# Nanobody mutants against a putative enzyme related to lactoylglutathione lyase

The nanobody covered a proline- and valine-rich loop and the neighbouring helical surface of its target, a putative enzyme related to lactoylglutathione lyase. All complexes were modelled, so structures and binding outcomes alike were predictions, not measurements.

Target sequence: MTSFASVRIVTDDVDRLTAFYEHVTGLTASRPVPVFAELRTTAGTLAISSSRLTDQLYGAEVVRAADNHTVFLEFLVPDVDAEFDRLRDLEFVQEPTTMPWGNRSIVLRDPDGNLVNLFTPVTTEAALRVGLGD

Starting nanobody: EVQLVESGGGLVQAGGSLRLSCAASGFTVGNYDMGWYRQAPGKQRVVVASIFNDGDTWYPDSVKGRFTISRDNAKNTVYLQMNSLKPEDTAVYYCAKPTVGLSGVDYHWGQGTQVTVSS

This is the structural model for those sequences.
């Protein structure tokens, strides 16, 4: 059976990117080696790897750090308005907004420019879409 | 076939220094990333220094500026110089050769050497 297990971001600065995601998510990353960190959630894992590691495994030119313009990383949080207040030291692409599909959302960029969406479902349909309903 | 043998641990007063050695056999240390890890009682084993095959180094903030990893390729040995030691540095210190593969990280570990920092 196929399942979605993780997303891996390649970066030139694992320390900086990991610190950002720990700050934004409140999770603690594991760091088995300096070139690789993971943040585990109940629904999947965000992996953060160094360009050094990707170049070793796949060769240069396969991936370029800080060059993602199309992908959002999305995190379900219990109260996105509380997260906005906690994270107000950061720059936001979008301050708290209730989207047409029922998620209250903030959007920001990580230090490499990747888009990050923290959201809280605020309608029954939106909650059911992420497995929070009955 | 790969063997790592740590030495140089001991009892030291806070503020003191120790130098750990890791004698390697079965491979050439200069061709691989090498690391020092530590495990305090009841805690997980965590990385405290790494030297990459190109000579670059990495340290977590908890030891940066106090610990220095180095290697001597002629002696096939990796070192950890630990300065300004604190009681919280008390742990068993392990030398490691991590190998990163497609399914995760495998390690070759040494036996460990005890470092005890008294207040």
């Amino acid at each position: 059976m196929t399942s979605f297990a993780s997303v891996r971001i390649v970066t030139d600065d694992v320390d900086r990117l990991t610190a950002f995601y720990e700050h934004v998510t409140g999770l603690t990353a594991s760091r088995p080696v300096p070139v690789f960190a993971e943040l585990r959630t109940t629904a999947g894992t965000l992996a953060i790897s160094s360009s050094r590691l990707t170049d070793q495994l796949y060769g240069a030119e396969v991936v370029r750090a800080a060059d993602n313009h199309t992908v959002f990383l999305e995190f379900l949080v219990p109260d996105v308005d509380a997260e906005f207040d906690r994270l107000r030291d950061l720059e936001f692409v979008q301050e708290p907004t209730t989207m047409p599909w029922g998620n209250r959302s903030i959007v920001l960029r990580d230090p490499d420019g990747n888009l990050v969406n923290l959201f809280t479902p605020v309608t029954t349909e939106a909650a059911l879409r992420v497995g929070l309903g009955d | 076939e790969v063997q790592l043998v740590e030495s140089g641990g001991g009892l030291v007063q806070a503020g003191g220094s120790l130098r750990l050695s890791c004698a390697a056999s079965g491979f050439t240390v200069g061709n691989y990333d090498m690391g020092w890890y530590r495990q305090a009682p009841g805690k997980q084993r965590v990385v405290v220094a790494s030297i990459f095959n190109d000579g670059d180094t990495w340290y977590p903030d908890s030891v940066k500026g106090r610990f220095t990893i180095s290697r001597d390729n002629a002696k096939n040995t990796v070192y950890l110089q630990m300065n300004s030691l604190k009681p919280e540095d008390t742990a068993v210190y392990y030398c490691a050769k991590p190998t990163v593969g497609l399914s995760g990280v495998d390690y070759h570990w040494g036996q460990g050497t005890q470092v005890t920092v008294s207040s």

Numbering ran sequentially along each chain, without an antibody scheme. At the start, the nanobody's CDR2 lay against target D15, R31, P34, V35 and R52, while CDR3 met P32, V33 and L53. Framework residue Y37 hydrogen-bonded to the backbone of target P32. Each mutant was made from and compared with the reference, the best design up to that point.

## V100Q/L102S

The short version for V100Q/L102S: likely much worse binding. In the reference, CDR3 residue V100 rested on target L53, and L102 grazed target Y58. The mutant could not be placed reliably on the target. Both mutations made a hydrophobic side chain polar, which plausibly suited this nonpolar patch poorly, but their effects could not be separated.

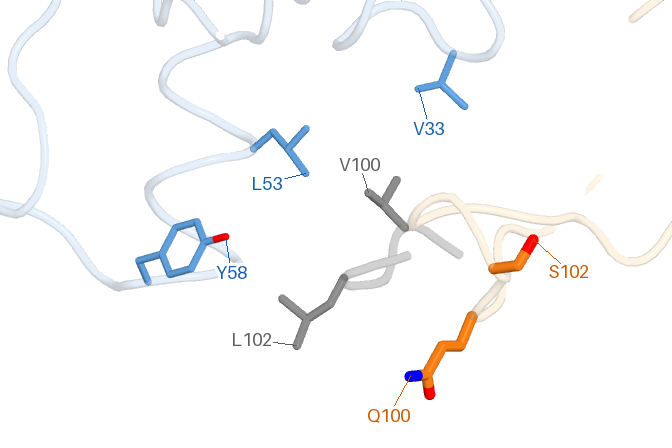
V100Q/L102S laid onto the reference pose, with old side chains in gray, new ones in orange and target V33, L53 and Y58 in blue. Dashes in these pictures mark polar contacts in a single prediction; the text follows the consensus of the predictions, so the two can differ.

## V100W

Taken on its own, V100W appeared to strongly disfavor predicted binding. The compact valine had sat against target L53, whereas tryptophan left the nanobody without a dependable binding position. The indole may have been too bulky for the space between CDR3 and the target.

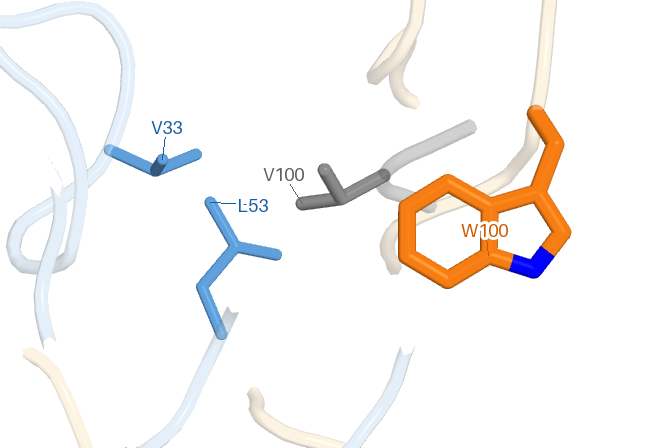
V100W laid onto the reference pose, beside target V33 and L53.

## D54N

The D54N mutant showed far poorer predicted binding. In CDR2, D54 and D56 had both formed salt bridges with target R52, and with asparagine at 54 no convincing complex emerged. Asparagine is about the size of aspartate but neutral, which suggested that the charge mattered and that D56 alone could not compensate.

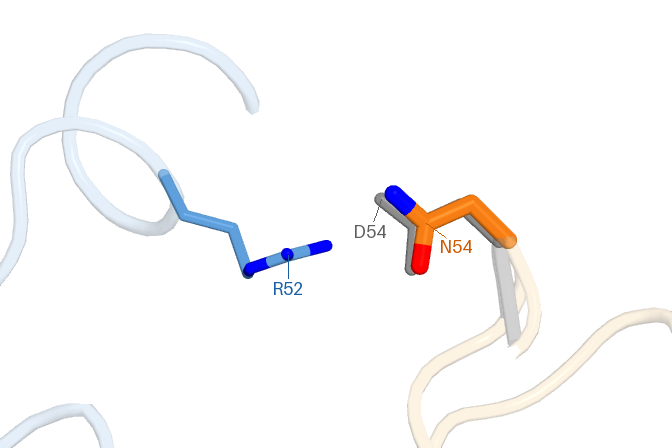
D54N laid onto the reference pose, beside target R52.

## F52Q

The short version for F52Q: binding was predicted to be much worse. The CDR2 phenylalanine had lain against target P34, V35 and R52, spanning loop and helix. The glutamine mutant found no trustworthy placement. A flexible amide was probably a poor substitute for a broad, nonpolar ring.

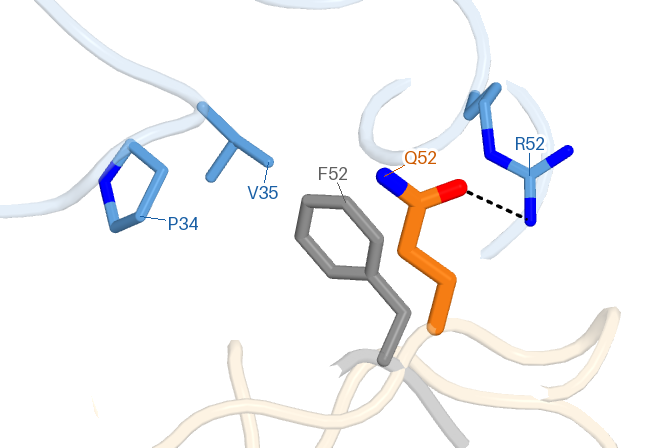
F52Q with target P34, V35 and R52.

## G101H/S103D

Taken as a pair, G101H/S103D appeared to favor binding in the model. Neither CDR3 position held a steady contact with the target before or after, so direct contacts did not explain the gain. A change in the loop's preferred shape was possible, though neither mutation could be credited alone. Both were carried forward in the new reference.

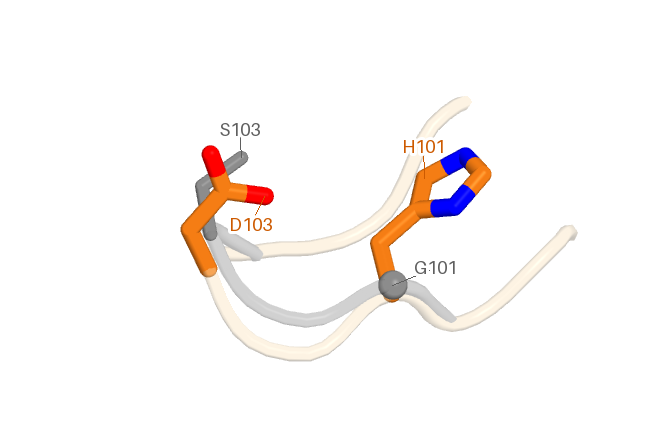
G101H/S103D, with no target residue close enough to be drawn.

## G104S

The G104S mutant showed better predicted binding. The CDR3 glycine had made no lasting target contact, and serine only brushed target F36. So light a touch seemed unlikely to be the whole explanation. Serine allows fewer backbone conformations than glycine and may have steadied the loop. G104S joined the reference.

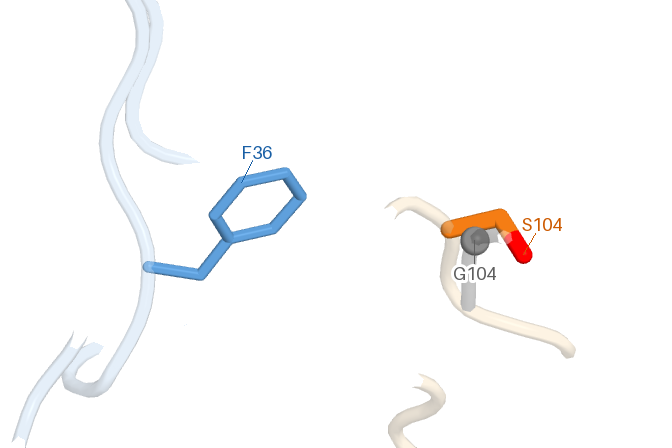
G104S with target F36.

## W58T/L102E

The short version for W58T/L102E: much worse binding was expected. CDR2 residue W58 had hydrogen-bonded to target D15 and lain against D15, R31 and P34. In this reference, nanobody L102 nestled against target R8, L57 and Y58, with a backbone hydrogen bond to R8.

The mutant had no reliable bound arrangement. Losing the large indole, placing a charge beside hydrophobic residues, or both could have been responsible.

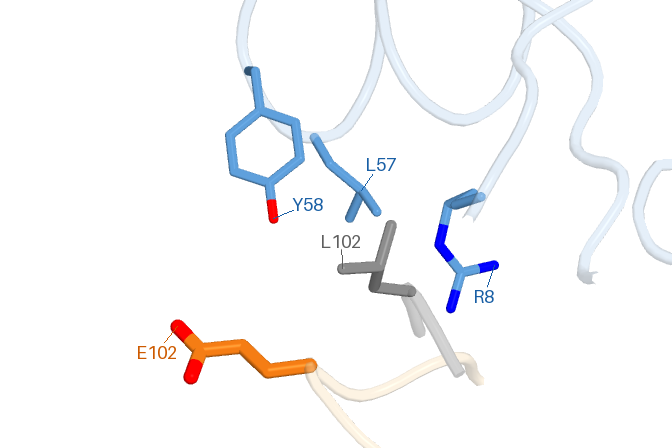
The L102E mutation of W58T/L102E laid onto the reference pose, with target R8, L57 and Y58.

## F52H

By itself, F52H appeared to weigh heavily against predicted binding. Phenylalanine had covered target P34, V35 and R52, while the histidine mutant could not be positioned with any certainty. Histidine is also aromatic, but smaller and more polar. Together with F52Q, this suggested that the site needed hydrophobic surface and that a ring alone was not enough.

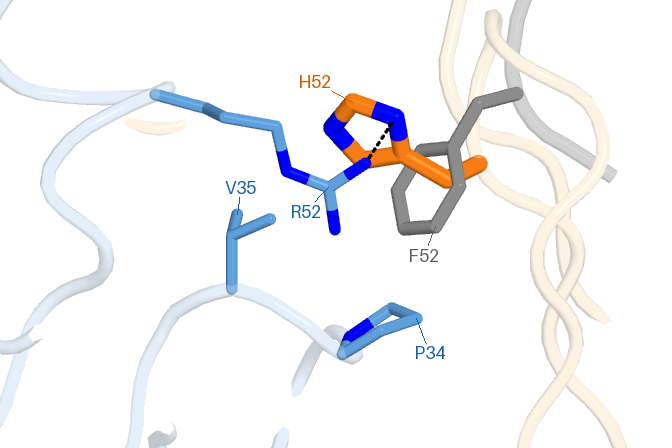
F52H with target P34, V35 and R52.

## S50Y

The S50Y mutant showed better computed binding. Serine at this CDR2 position had reached only target P34, whereas tyrosine lay across both V33 and P34. Elsewhere, nanobody V105 gained a contact with target F36. The larger side chain probably filled space over the nonpolar loop and may have helped seat CDR3. S50Y was kept in the reference.

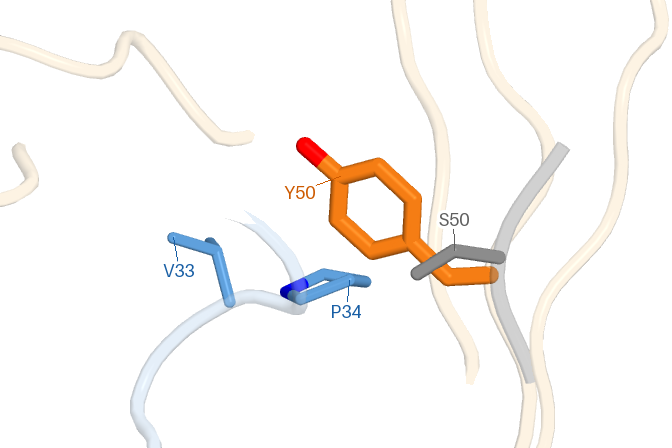
S50Y with target V33 and P34.

## Y50S/D103N

The short version for Y50S/D103N: likely worse binding. Returning position 50 to serine gave up target V33, and nanobody V105 lost its contact with target F36. In CDR3, D103 had only skimmed target R8, F36 and E38, while N103 formed a hydrogen bond to R8. Given the S50Y result, the lost ring was a plausible cause despite the new bond, though D103N was not tested alone.

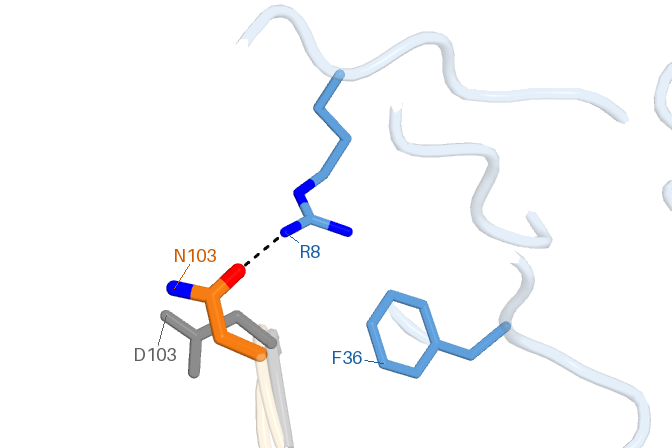
The D103N mutation of Y50S/D103N, with target R8 and F36.

## L102T

Taken on its own, L102T appeared to disfavor binding in the model. Threonine kept the backbone hydrogen bond to target R8 and the contact with Y58, but lost leucine's packing against R8 and L57. Nanobody V105 also came away from target F36. The shorter, more polar side chain apparently could not cover the whole patch.

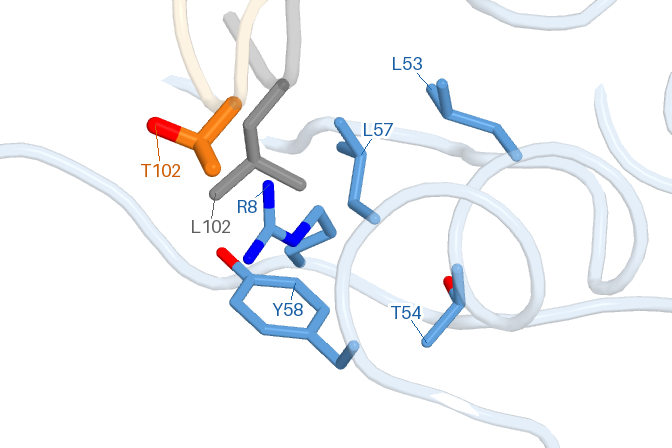
L102T with target R8, L53, T54, L57 and Y58.

## Y50F/Y107E

The Y50F/Y107E mutant showed far poorer predicted binding. F50 still covered target V33 and P34, as tyrosine had. In CDR3, however, Y107 had hydrogen-bonded to the backbone of target P32, which glutamate scarcely reached. Nanobody L102 also lost its packing against target R8, as did V105 against target F36.

The contacts pointed toward Y107E, since a carboxylate cannot donate a hydrogen bond as tyrosine does, but this pair alone could not settle the cause.

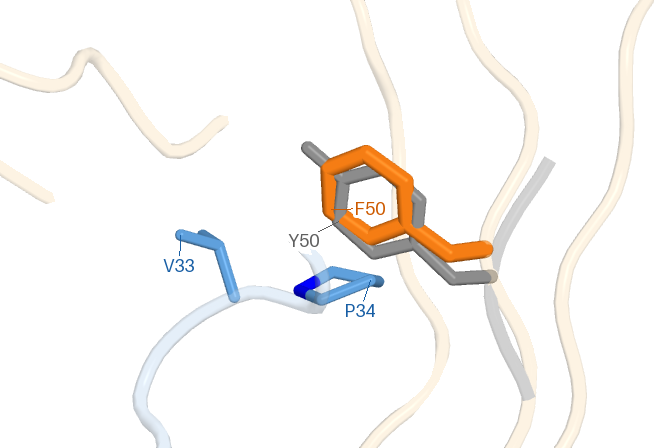
The Y50F mutation of Y50F/Y107E, with target V33 and P34.

## V100W on the updated reference

The short version for V100W in this background: worse predicted binding. V100 by now touched target V33, F36 and L53. Tryptophan kept V33 and L53 and added V35 and Q56, but both it and nanobody V105 lacked the packing against F36. As with the earlier V100W mutant, excess bulk was a reasonable inference, and reaching new residues did not amount to a better fit.

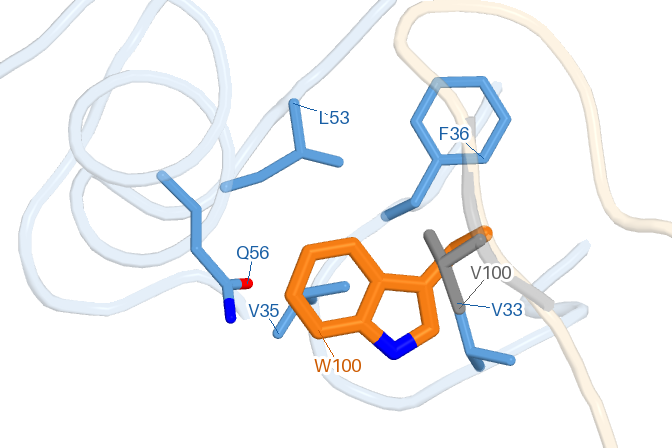
V100W with target V33, V35, F36, L53 and Q56.

## H101G/L102P

Taken together, H101G and L102P appeared to disfavor computed binding. H101 had lightly touched target F36, L53 and L57, and glycine retained only the faint contacts with the leucines. P102 preserved the backbone hydrogen bond to target R8 and the contact with L57, but no longer pressed against R8 or Y58. Nanobody V105 lost target F36 as well. The reduced coverage echoed L102T, although added flexibility at 101 could also have contributed.

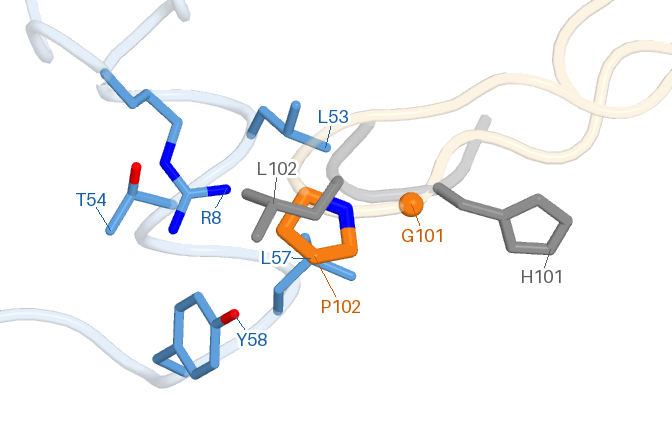
H101G/L102P with target R8, L53, T54, L57 and Y58.

## F52E

The F52E mutant showed poorer modelled binding. Glutamate traded the ring's packing against target P34, V35 and R52 for a salt bridge with R52, while nanobody D54 and D56 both lost their bridges to that arginine. The new charge seemed to compete for an already occupied partner. Like glutamine and histidine, it also removed hydrophobic surface.

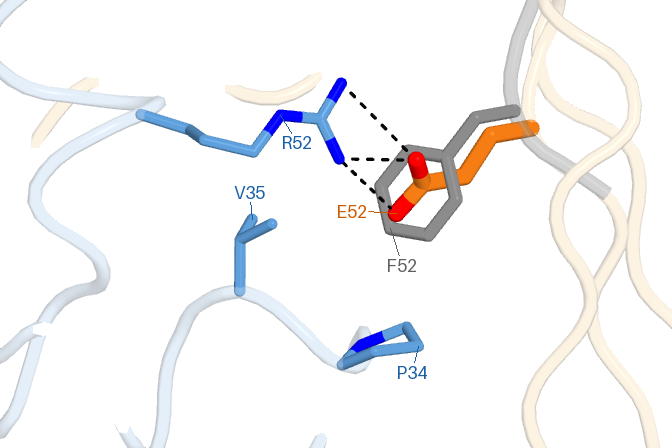
F52E with target P34, V35 and R52.

## Y50F

The short version for Y50F: likely no real change in binding. Phenylalanine lay across target V33 and P34 just as tyrosine did, suggesting that the ring mattered and the hydroxyl added little. This also made Y107E the probable source of the large loss in Y50F/Y107E. The reference kept Y50.

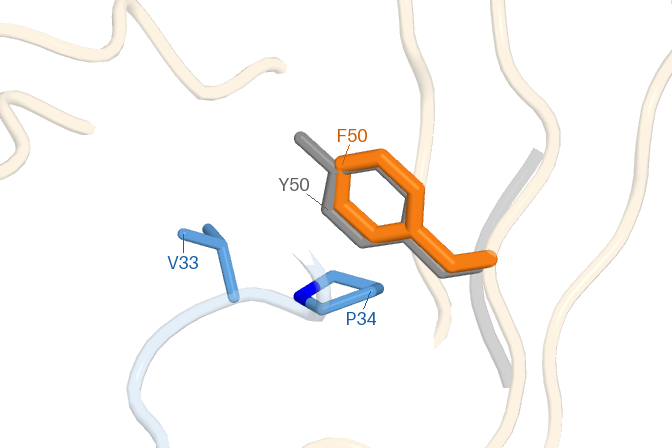
Y50F with target V33 and P34.

## S50Y/G101H/S103D/G104S and what the target wanted

The best design overall carried S50Y/G101H/S103D/G104S. It was predicted to bind far better than the start, and its interface was modelled with confidence.

Final nanobody: EVQLVESGGGLVQAGGSLRLSCAASGFTVGNYDMGWYRQAPGKQRVVVAYIFNDGDTWYPDSVKGRFTISRDNAKNTVYLQMNSLKPEDTAVYYCAKPTVHLDSVDYHWGQGTQVTVSS

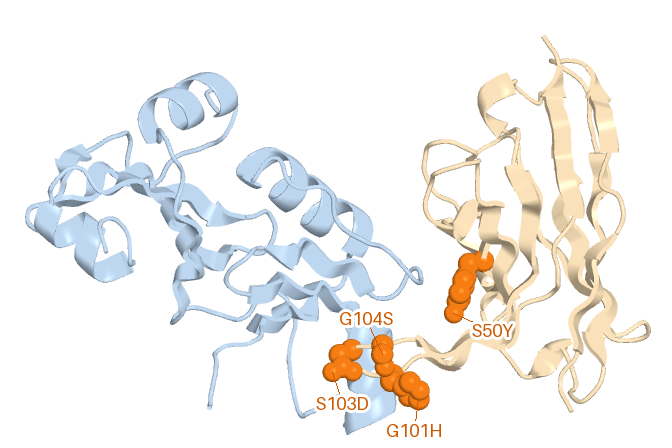
The whole final complex, with the target in pale blue, the nanobody in pale orange and the side chains that differed from the start as orange spheres.

The predictions favored a binder that enclosed the target loop from R31 to V35 in aromatic and nonpolar side chains. On the nanobody, that meant tyrosine or phenylalanine at 50 and phenylalanine at 52, supported by W58, P98 and V105. Polar anchors surrounded this core: Y37 and Y107 bonded to the backbone of target P32, W58 bonded to target D15, and the acidic pair D54 and D56 held target R52.

In CDR3, the predictions favored a compact valine at 100 against target V33, F36 and L53, and a leucine at 102 spanning target R8, L57 and Y58. H101 with D103, and S104, were preferred despite little direct contact.

The changes to avoid, by the same predictions, were polar replacements at 52, loss of the charge at 54, a return to serine at 50, tryptophan at 100, shorter side chains at 102 and, probably, glutamate at 107. New hydrogen bonds or salt bridges did not rescue mutants that gave up established packing.